# Substitutions in a minibinder against a putative ArsR family regulator

The target is a putative ArsR family transcriptional regulator from Rhodospirillales.

Target sequence: MEYEPTDLFAVLADLTRLRCLTLLAKEPSLCVCHLVDAMREPQPKLSKHLGVLREMGLVADERKAQWVHYSLKTDLPAWVRAALDAAFEGTNKQQPYADDAKRLKARLSPSCDKAA

Starting binder: DEDLEEYYYIISLELSRIALFYYENEDEEEVMKKLEKFRKKYGLSEDVLKELYKIFMEYMYEVMENEEEYSDEEIDEEAEKRFEEVKEILEKNQ

This is the structural model for those sequences.
Amino acid sequence: MEYEPTDLFAVLADLTRLRCLTLLAKEPSLCVCHLVDAMREPQPKLSKHLGVLREMGLVADERKAQWVHYSLKTDLPAWVRAALDAAFEGTNKQQPYADDAKRLKARLSPSCDKAA
Amino acid sequence: DEDLEEYYYIISLELSRIALFYYENEDEEEVMKKLEKFRKKYGLSEDVLKELYKIFMEYMYEVMENEEEYSDEEIDEEAEKRFEEVKEILEKNQ
């Protein structure tokens, strides 16, 4: 996949997409329901933005049993990965990203898994 | 008051999850099991459940089938309208 730099940065310059990417960086994969629970955004909005990320070649999707799961692609060019890592240094301690991460962690705990 | 809003939000979130499951799987038997567990969990009548679920299914298919026609702001507006409908239904039947 060839990554045109202005297209990459345009994709990253969206709050919803950057929130999704930040959460996807924390786990091997997540279903859209994990993202909805963490971000508290409407599911169709997240599905739209996950589609943009998939088309850009930043995430992959896979159906696992009853749910579609998303993950960051592992075969990214080094400069693309470096750009993502720099972005995550910026997001991981700021809002809304910090609250997203807190809610994700709570959602993935064993007791929360039974509630879902 | 704020606790009640959070309660209605959690109910809406769980319904959205069940509607998404049906959209992705079209497994009506499993959806009916999930809806019955949900109904009992929140003490809802069957009629209230049907009304709420219809709201979420109609919204899910409208936006998901036409996502290119909806801006983020329009999706947020539709979600807020749906949430207000849920609150009205639950308050009327409390």

Nothing here was measured: every structure and every effect on binding is a prediction.

## D76E

The first mutant lengthens the binder's Asp76, a helix 4 residue that forms a salt bridge with the target's Lys45 and lies near its like-charged Glu41. Computed binding goes down sharply, and the complex cannot be modelled reliably. The charge is unchanged, so the extra methylene may misplace the carboxylate between these two neighbours.

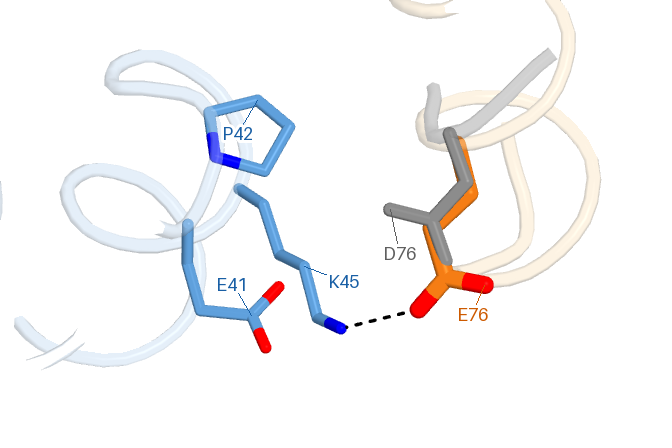
D76E beside target Glu41, Pro42 and Lys45, with the old side chain gray, the new one orange and target residues blue. Each close-up shows one of several predicted models, with close polar atoms joined by dashes; the text follows the consensus of the predictions, so the two can differ.

## L20M

In helix 1, the binder's Leu20 rests against target Val32, Gln43 and Trp67. The methionine mutant is inferior by the score. Its placement is uncertain, leaving no contacts to explain the result.

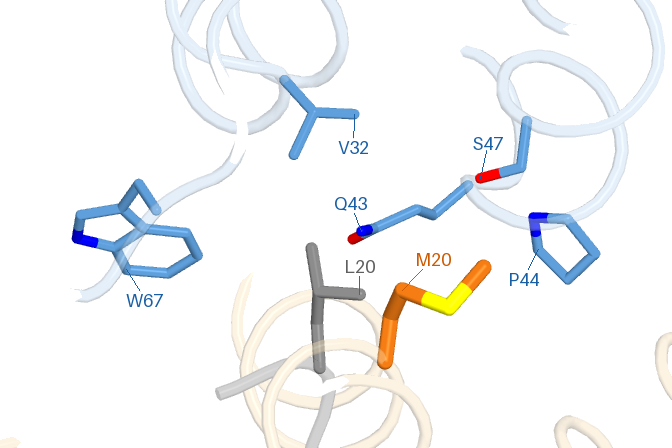
L20M with target Val32, Gln43, Pro44, Ser47 and Trp67.

## D76Y

Tyrosine now replaces Asp76, the binder's partner for target Lys45. Computed binding falls a long way, and no dependable pose emerges. Since glutamate also fared poorly, the site probably favors a side chain that is both short and acidic.

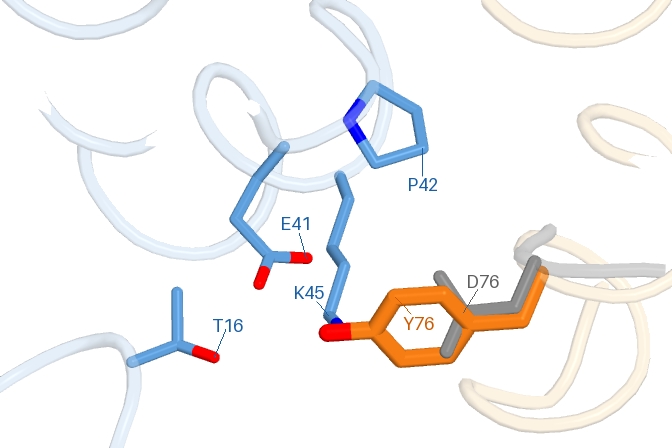
D76Y, overlaid on the earlier design's pose, with target Thr16, Glu41, Pro42 and Lys45.

## D72E

Asp72, in binder helix 4, makes a salt bridge to target Lys48 and a hydrogen bond to His49, and lies against Lys45 with the acidic Asp14 nearby. By the score, glutamate is far inferior. The docking becomes uncertain, perhaps because a longer side chain cannot satisfy so many partners at once.

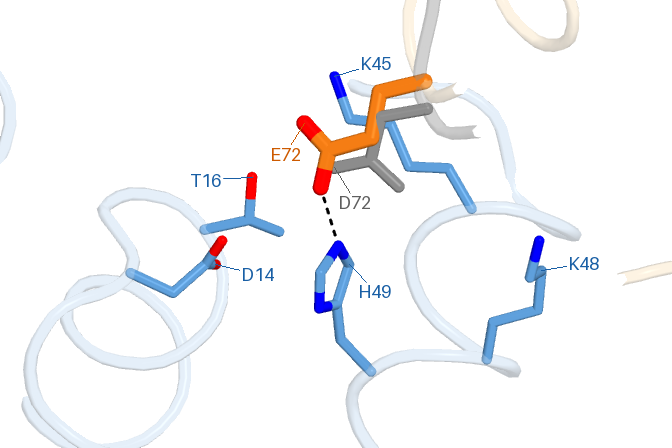
D72E among target Asp14, Thr16, Lys45, Lys48 and His49.

## S16E

Ser16 in binder helix 1 has no consistent contact with the target. With glutamate there, computed binding holds about level, and serine stays. Glu16 does touch target Gln43 and Pro44 and hydrogen-bonds to the Gln43 backbone, but the cost of partly burying a charge may cancel that gain.

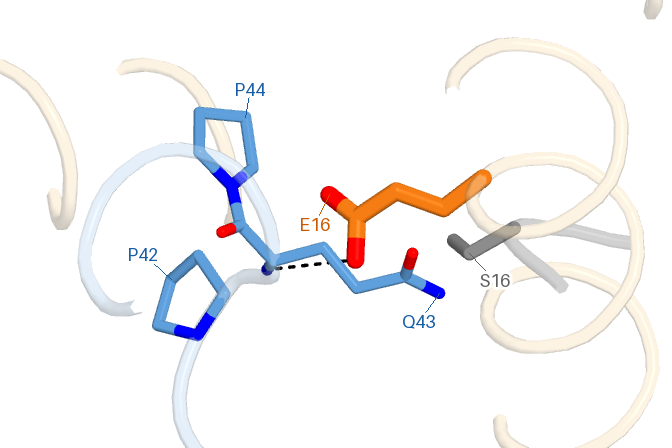
S16E next to target Pro42, Gln43 and Pro44.

## N25Q

The binder's Asn25, also in helix 1, hydrogen-bonds to target Arg63 and the backbone of Gln66. Computed binding goes down with glutamine. The pose is unreliable, though a plausible reason is that the same amide on a longer arm overshoots its partners.

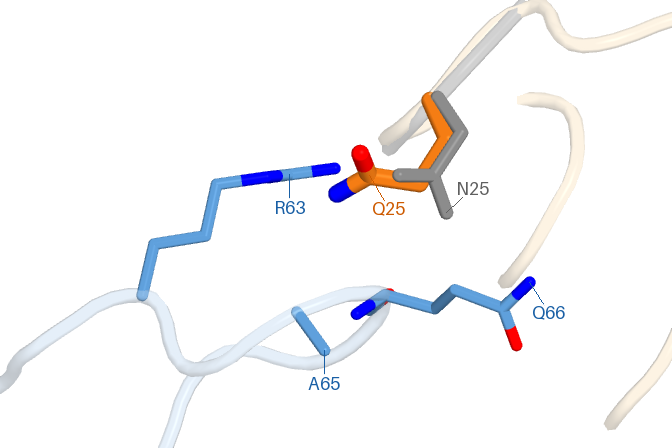
N25Q, overlaid on the earlier design's pose, with target Arg63, Ala65 and Gln66.

## L13F

Leu13 of binder helix 1 only grazes target Val36 and Asp37. Phenylalanine proves inferior by the score and leaves the binder's position in doubt. The ring may be too bulky for the space.

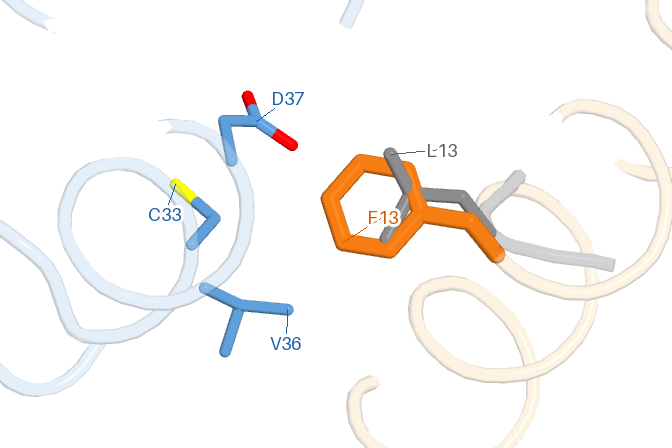
L13F facing target Cys33, Val36 and Asp37.

## E6D

Early in helix 1, the binder's Glu6 forms a salt bridge with target Arg40. Shortening it to aspartate sends computed binding down. There is no trustworthy pose to inspect, but aspartate may struggle to reach the arginine.

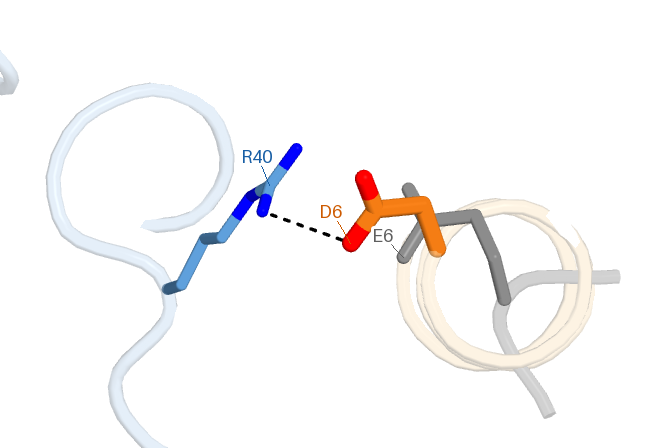
E6D opposite target Arg40.

## L13V

Valine is tried in place of binder Leu13, with its faint contact to target Val36 and Asp37. Computed binding goes up, and this mutant becomes the working design. Val13 settles against Val36, suggesting that a compact hydrophobic group suits this patch.

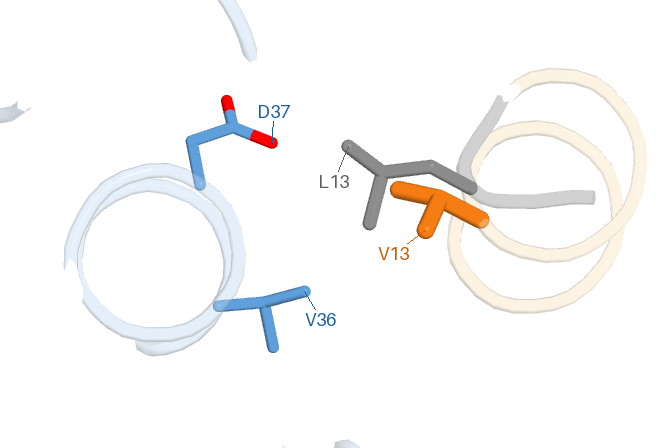
L13V beside target Val36 and Asp37.

## E67I

Glu67, in binder helix 3, just brushes target Lys48. The isoleucine mutant is far superior by the score, so the working design now carries L13V+E67I.

Ile67 lies against target Pro44 and Lys48, and the binder's Met60 also gains contact with Pro44. The proline ring and the hydrocarbon stem of lysine probably make a better surface for a nonpolar side chain than for a carboxylate. Helix 1 changes too: Arg17 no longer sits near the like-charged target Arg107, Phe21 loses target Trp67, and Glu24 loses a backbone hydrogen bond with target Arg63. The benefit may therefore include a shift in how the whole binder sits.

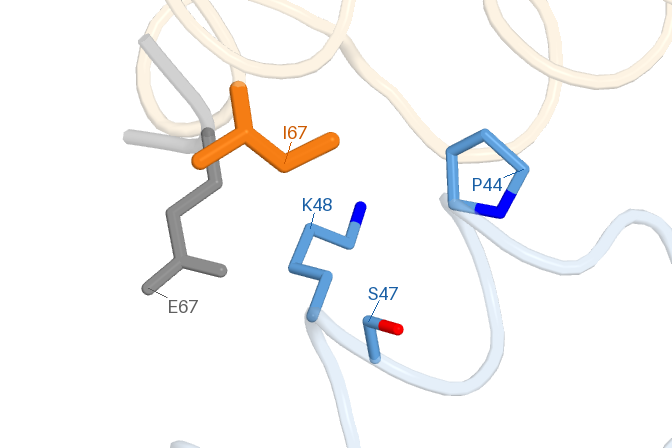
E67I with target Pro44, Ser47 and Lys48.

## S71W

Ser71, in the binder loop before helix 4, makes glancing contact with target Lys48. Tryptophan brings computed binding down steeply. The large ring still only skims Lys48, while binder Tyr59 gains contact with target Pro44. These contacts do not explain the drop, though tryptophan might disturb the loop that positions the binder's Asp72.

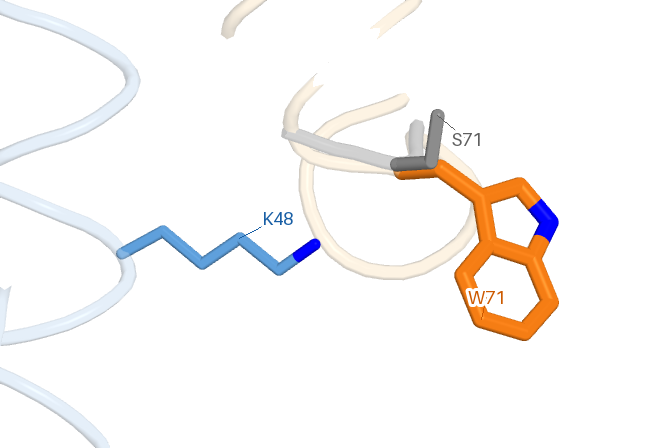
S71W near target Lys48.

## V13I

In the current working design, binder Val13 only lightly touches target Val36 and Asp37. Isoleucine, one carbon larger, is inferior by the score. Yet it sits against Val36, binder Arg17 gains a backbone hydrogen bond with target Gln43, and binder Tyr59 meets target Pro44. Added contacts evidently do not guarantee a better prediction, and size may again be the trouble.

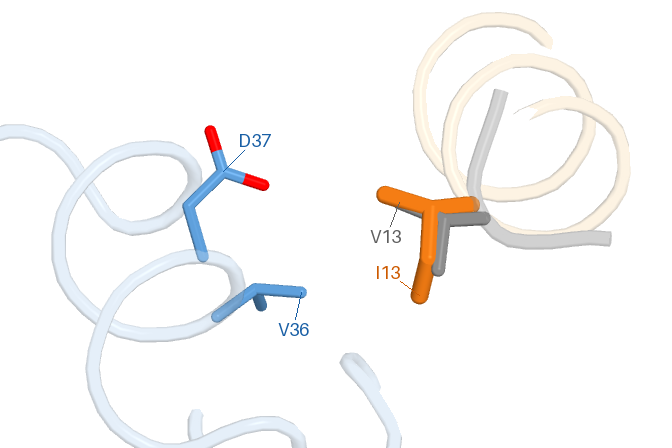
V13I alongside target Val36 and Asp37.

## V13A

This substitution trims the same valine, lightly touching target Val36 and Asp37, to alanine. Computed binding declines. Ala13 keeps no regular contact with the target, so the position seems to have a narrow size preference: valine is large enough to reach without crowding.

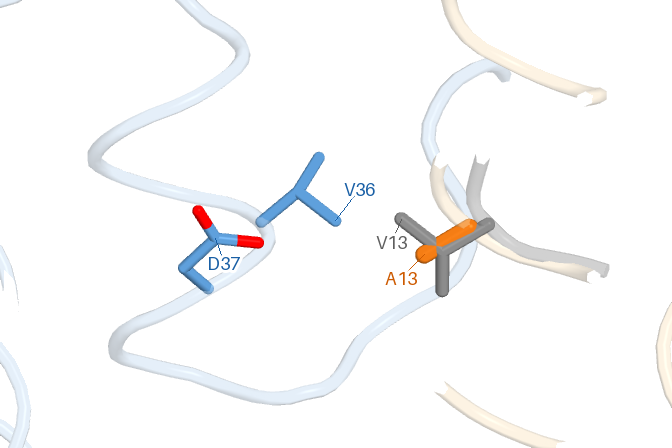
V13A across from target Val36 and Asp37.

## E6T

Threonine replaces binder Glu6, the salt-bridge partner of target Arg40. The score marks this mutant as far inferior. Thr6 has no lasting target contact, and binder Arg17 ends up near target Arg107 again. Together with E6D, this suggests that Arg40 calls for both the charge and the reach of glutamate.

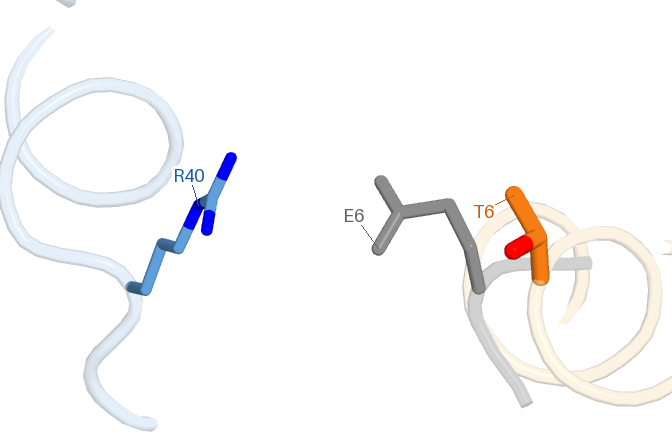
E6T facing target Arg40.

## L20M with L13V+E67I in place

Methionine is tried again at binder position 20, where leucine now rests only against target Gln43. Computed binding rises, and L20M joins the working design.

Met20 also lies against Gln43, and binder Arg17 comes close to target Arg107, so the contacts show no obvious source for the gain. The same substitution was unfavorable in the starting binder, where Leu20 also touched target Val32 and Trp67. Its value apparently depends on the surroundings, with flexible methionine perhaps fitting the altered interface better.

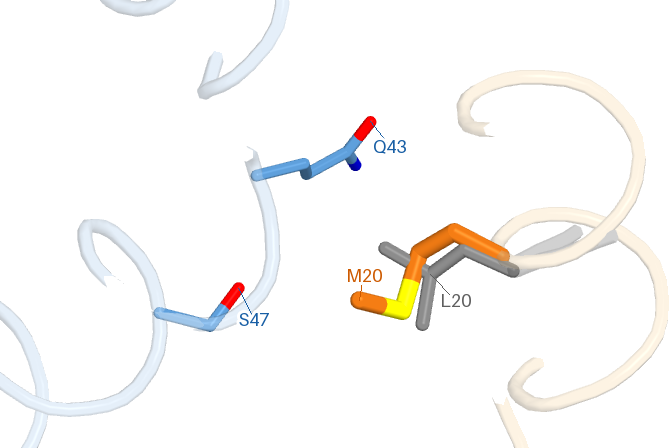
L20M by target Gln43 and Ser47.

## R17V

Arg17, in binder helix 1, leans on target Cys33 and forms a salt bridge with Asp37, but is also near the positive Arg107. With valine, computed binding goes down. Val17 touches Cys33 and Trp67 and makes a backbone hydrogen bond with Gln43. The lost salt bridge likely outweighs both these contacts and the relief from repulsion.

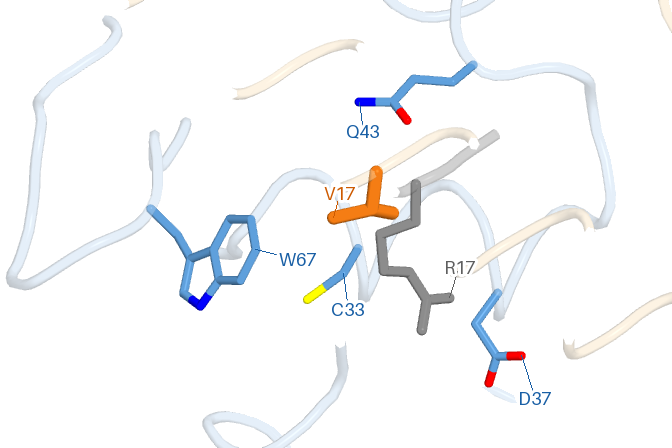
R17V amid target Cys33, Asp37, Gln43 and Trp67.

## Y53F

Tyr53 in binder helix 3 makes no sustained contact with the target. Removing its hydroxyl leaves computed binding essentially unchanged, and tyrosine is kept. Phe53 does not engage the target either, which probably explains the indifference.

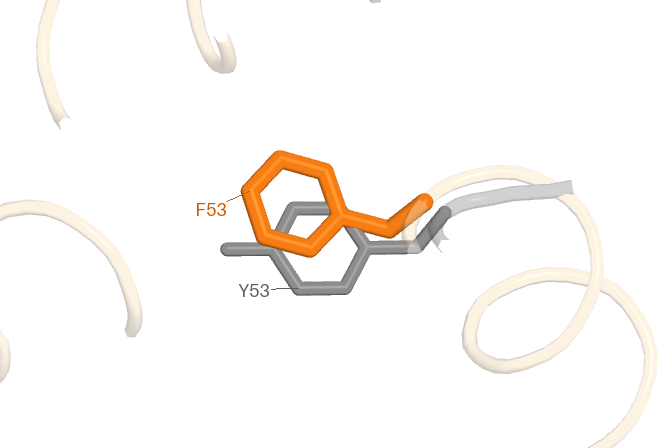
Y53F, with no target residue close enough to draw.

## E30K

Glu30 in binder helix 2 likewise has no regular partner on the target. The charge-reversed mutant is about equal by the score and is not carried forward. Lys30 only grazes target Gln66, presumably too little to matter.

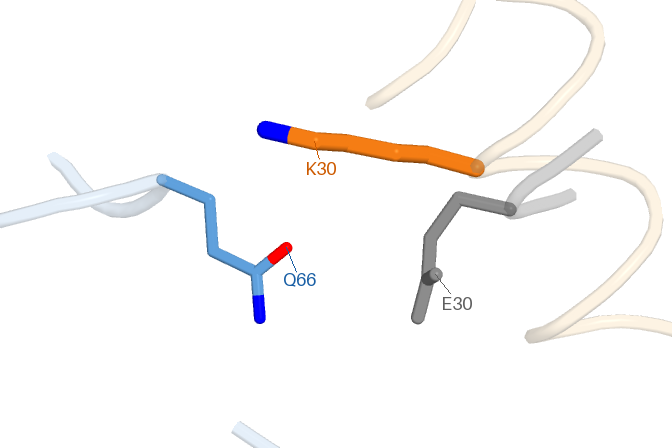
E30K near target Gln66.

## The resulting design

The best design overall carries L13V+L20M+E67I. Its computed binding is far above that of the starting binder, and its interface is predicted with confidence.

Final binder: DEDLEEYYYIISVELSRIAMFYYENEDEEEVMKKLEKFRKKYGLSEDVLKELYKIFMEYMYEVMENIEEYSDEEIDEEAEKRFEEVKEILEKNQ

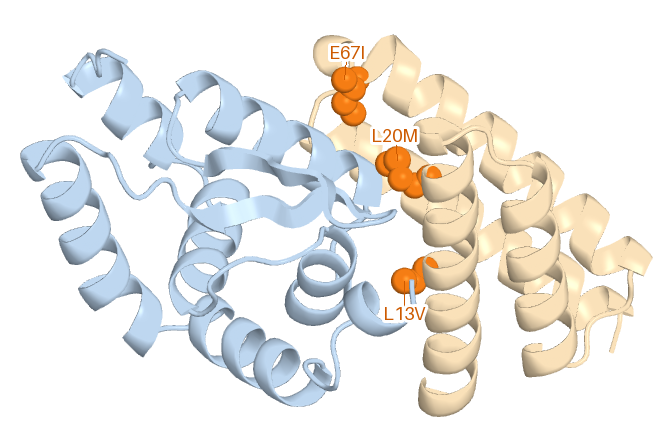
The whole final complex, with the target pale blue, the binder pale orange and the side chains that differ from the start as orange spheres.

## What this target wants from a binder

The predictions favor charged side chains of the right length. On binder helix 4, that means aspartate at 72 for target Lys48 and His49, and at 76 for Lys45. On helix 1, it means glutamate at 6 for target Arg40 and arginine at 17 for Asp37.

They also favor a nonpolar surface around target Pro42, Pro44 and the lysine stems. The binder's Tyr59, Met60, Val63 and Met64 gather around Pro44, Ile75 and Ala79 cover Pro42, and Ile67, the one large single gain, lies against Lys48. Valine is the preferred size at binder position 13, while methionine at 20 helps with L13V+E67I present but not in the starting sequence.

The models argue against lengthening either aspartate or Asn25, shortening Glu6, giving up the salt bridges, or putting bulky rings at binder positions 13, 71 or 76. The substitutions tried at 16, 30 and 53 make little predicted difference.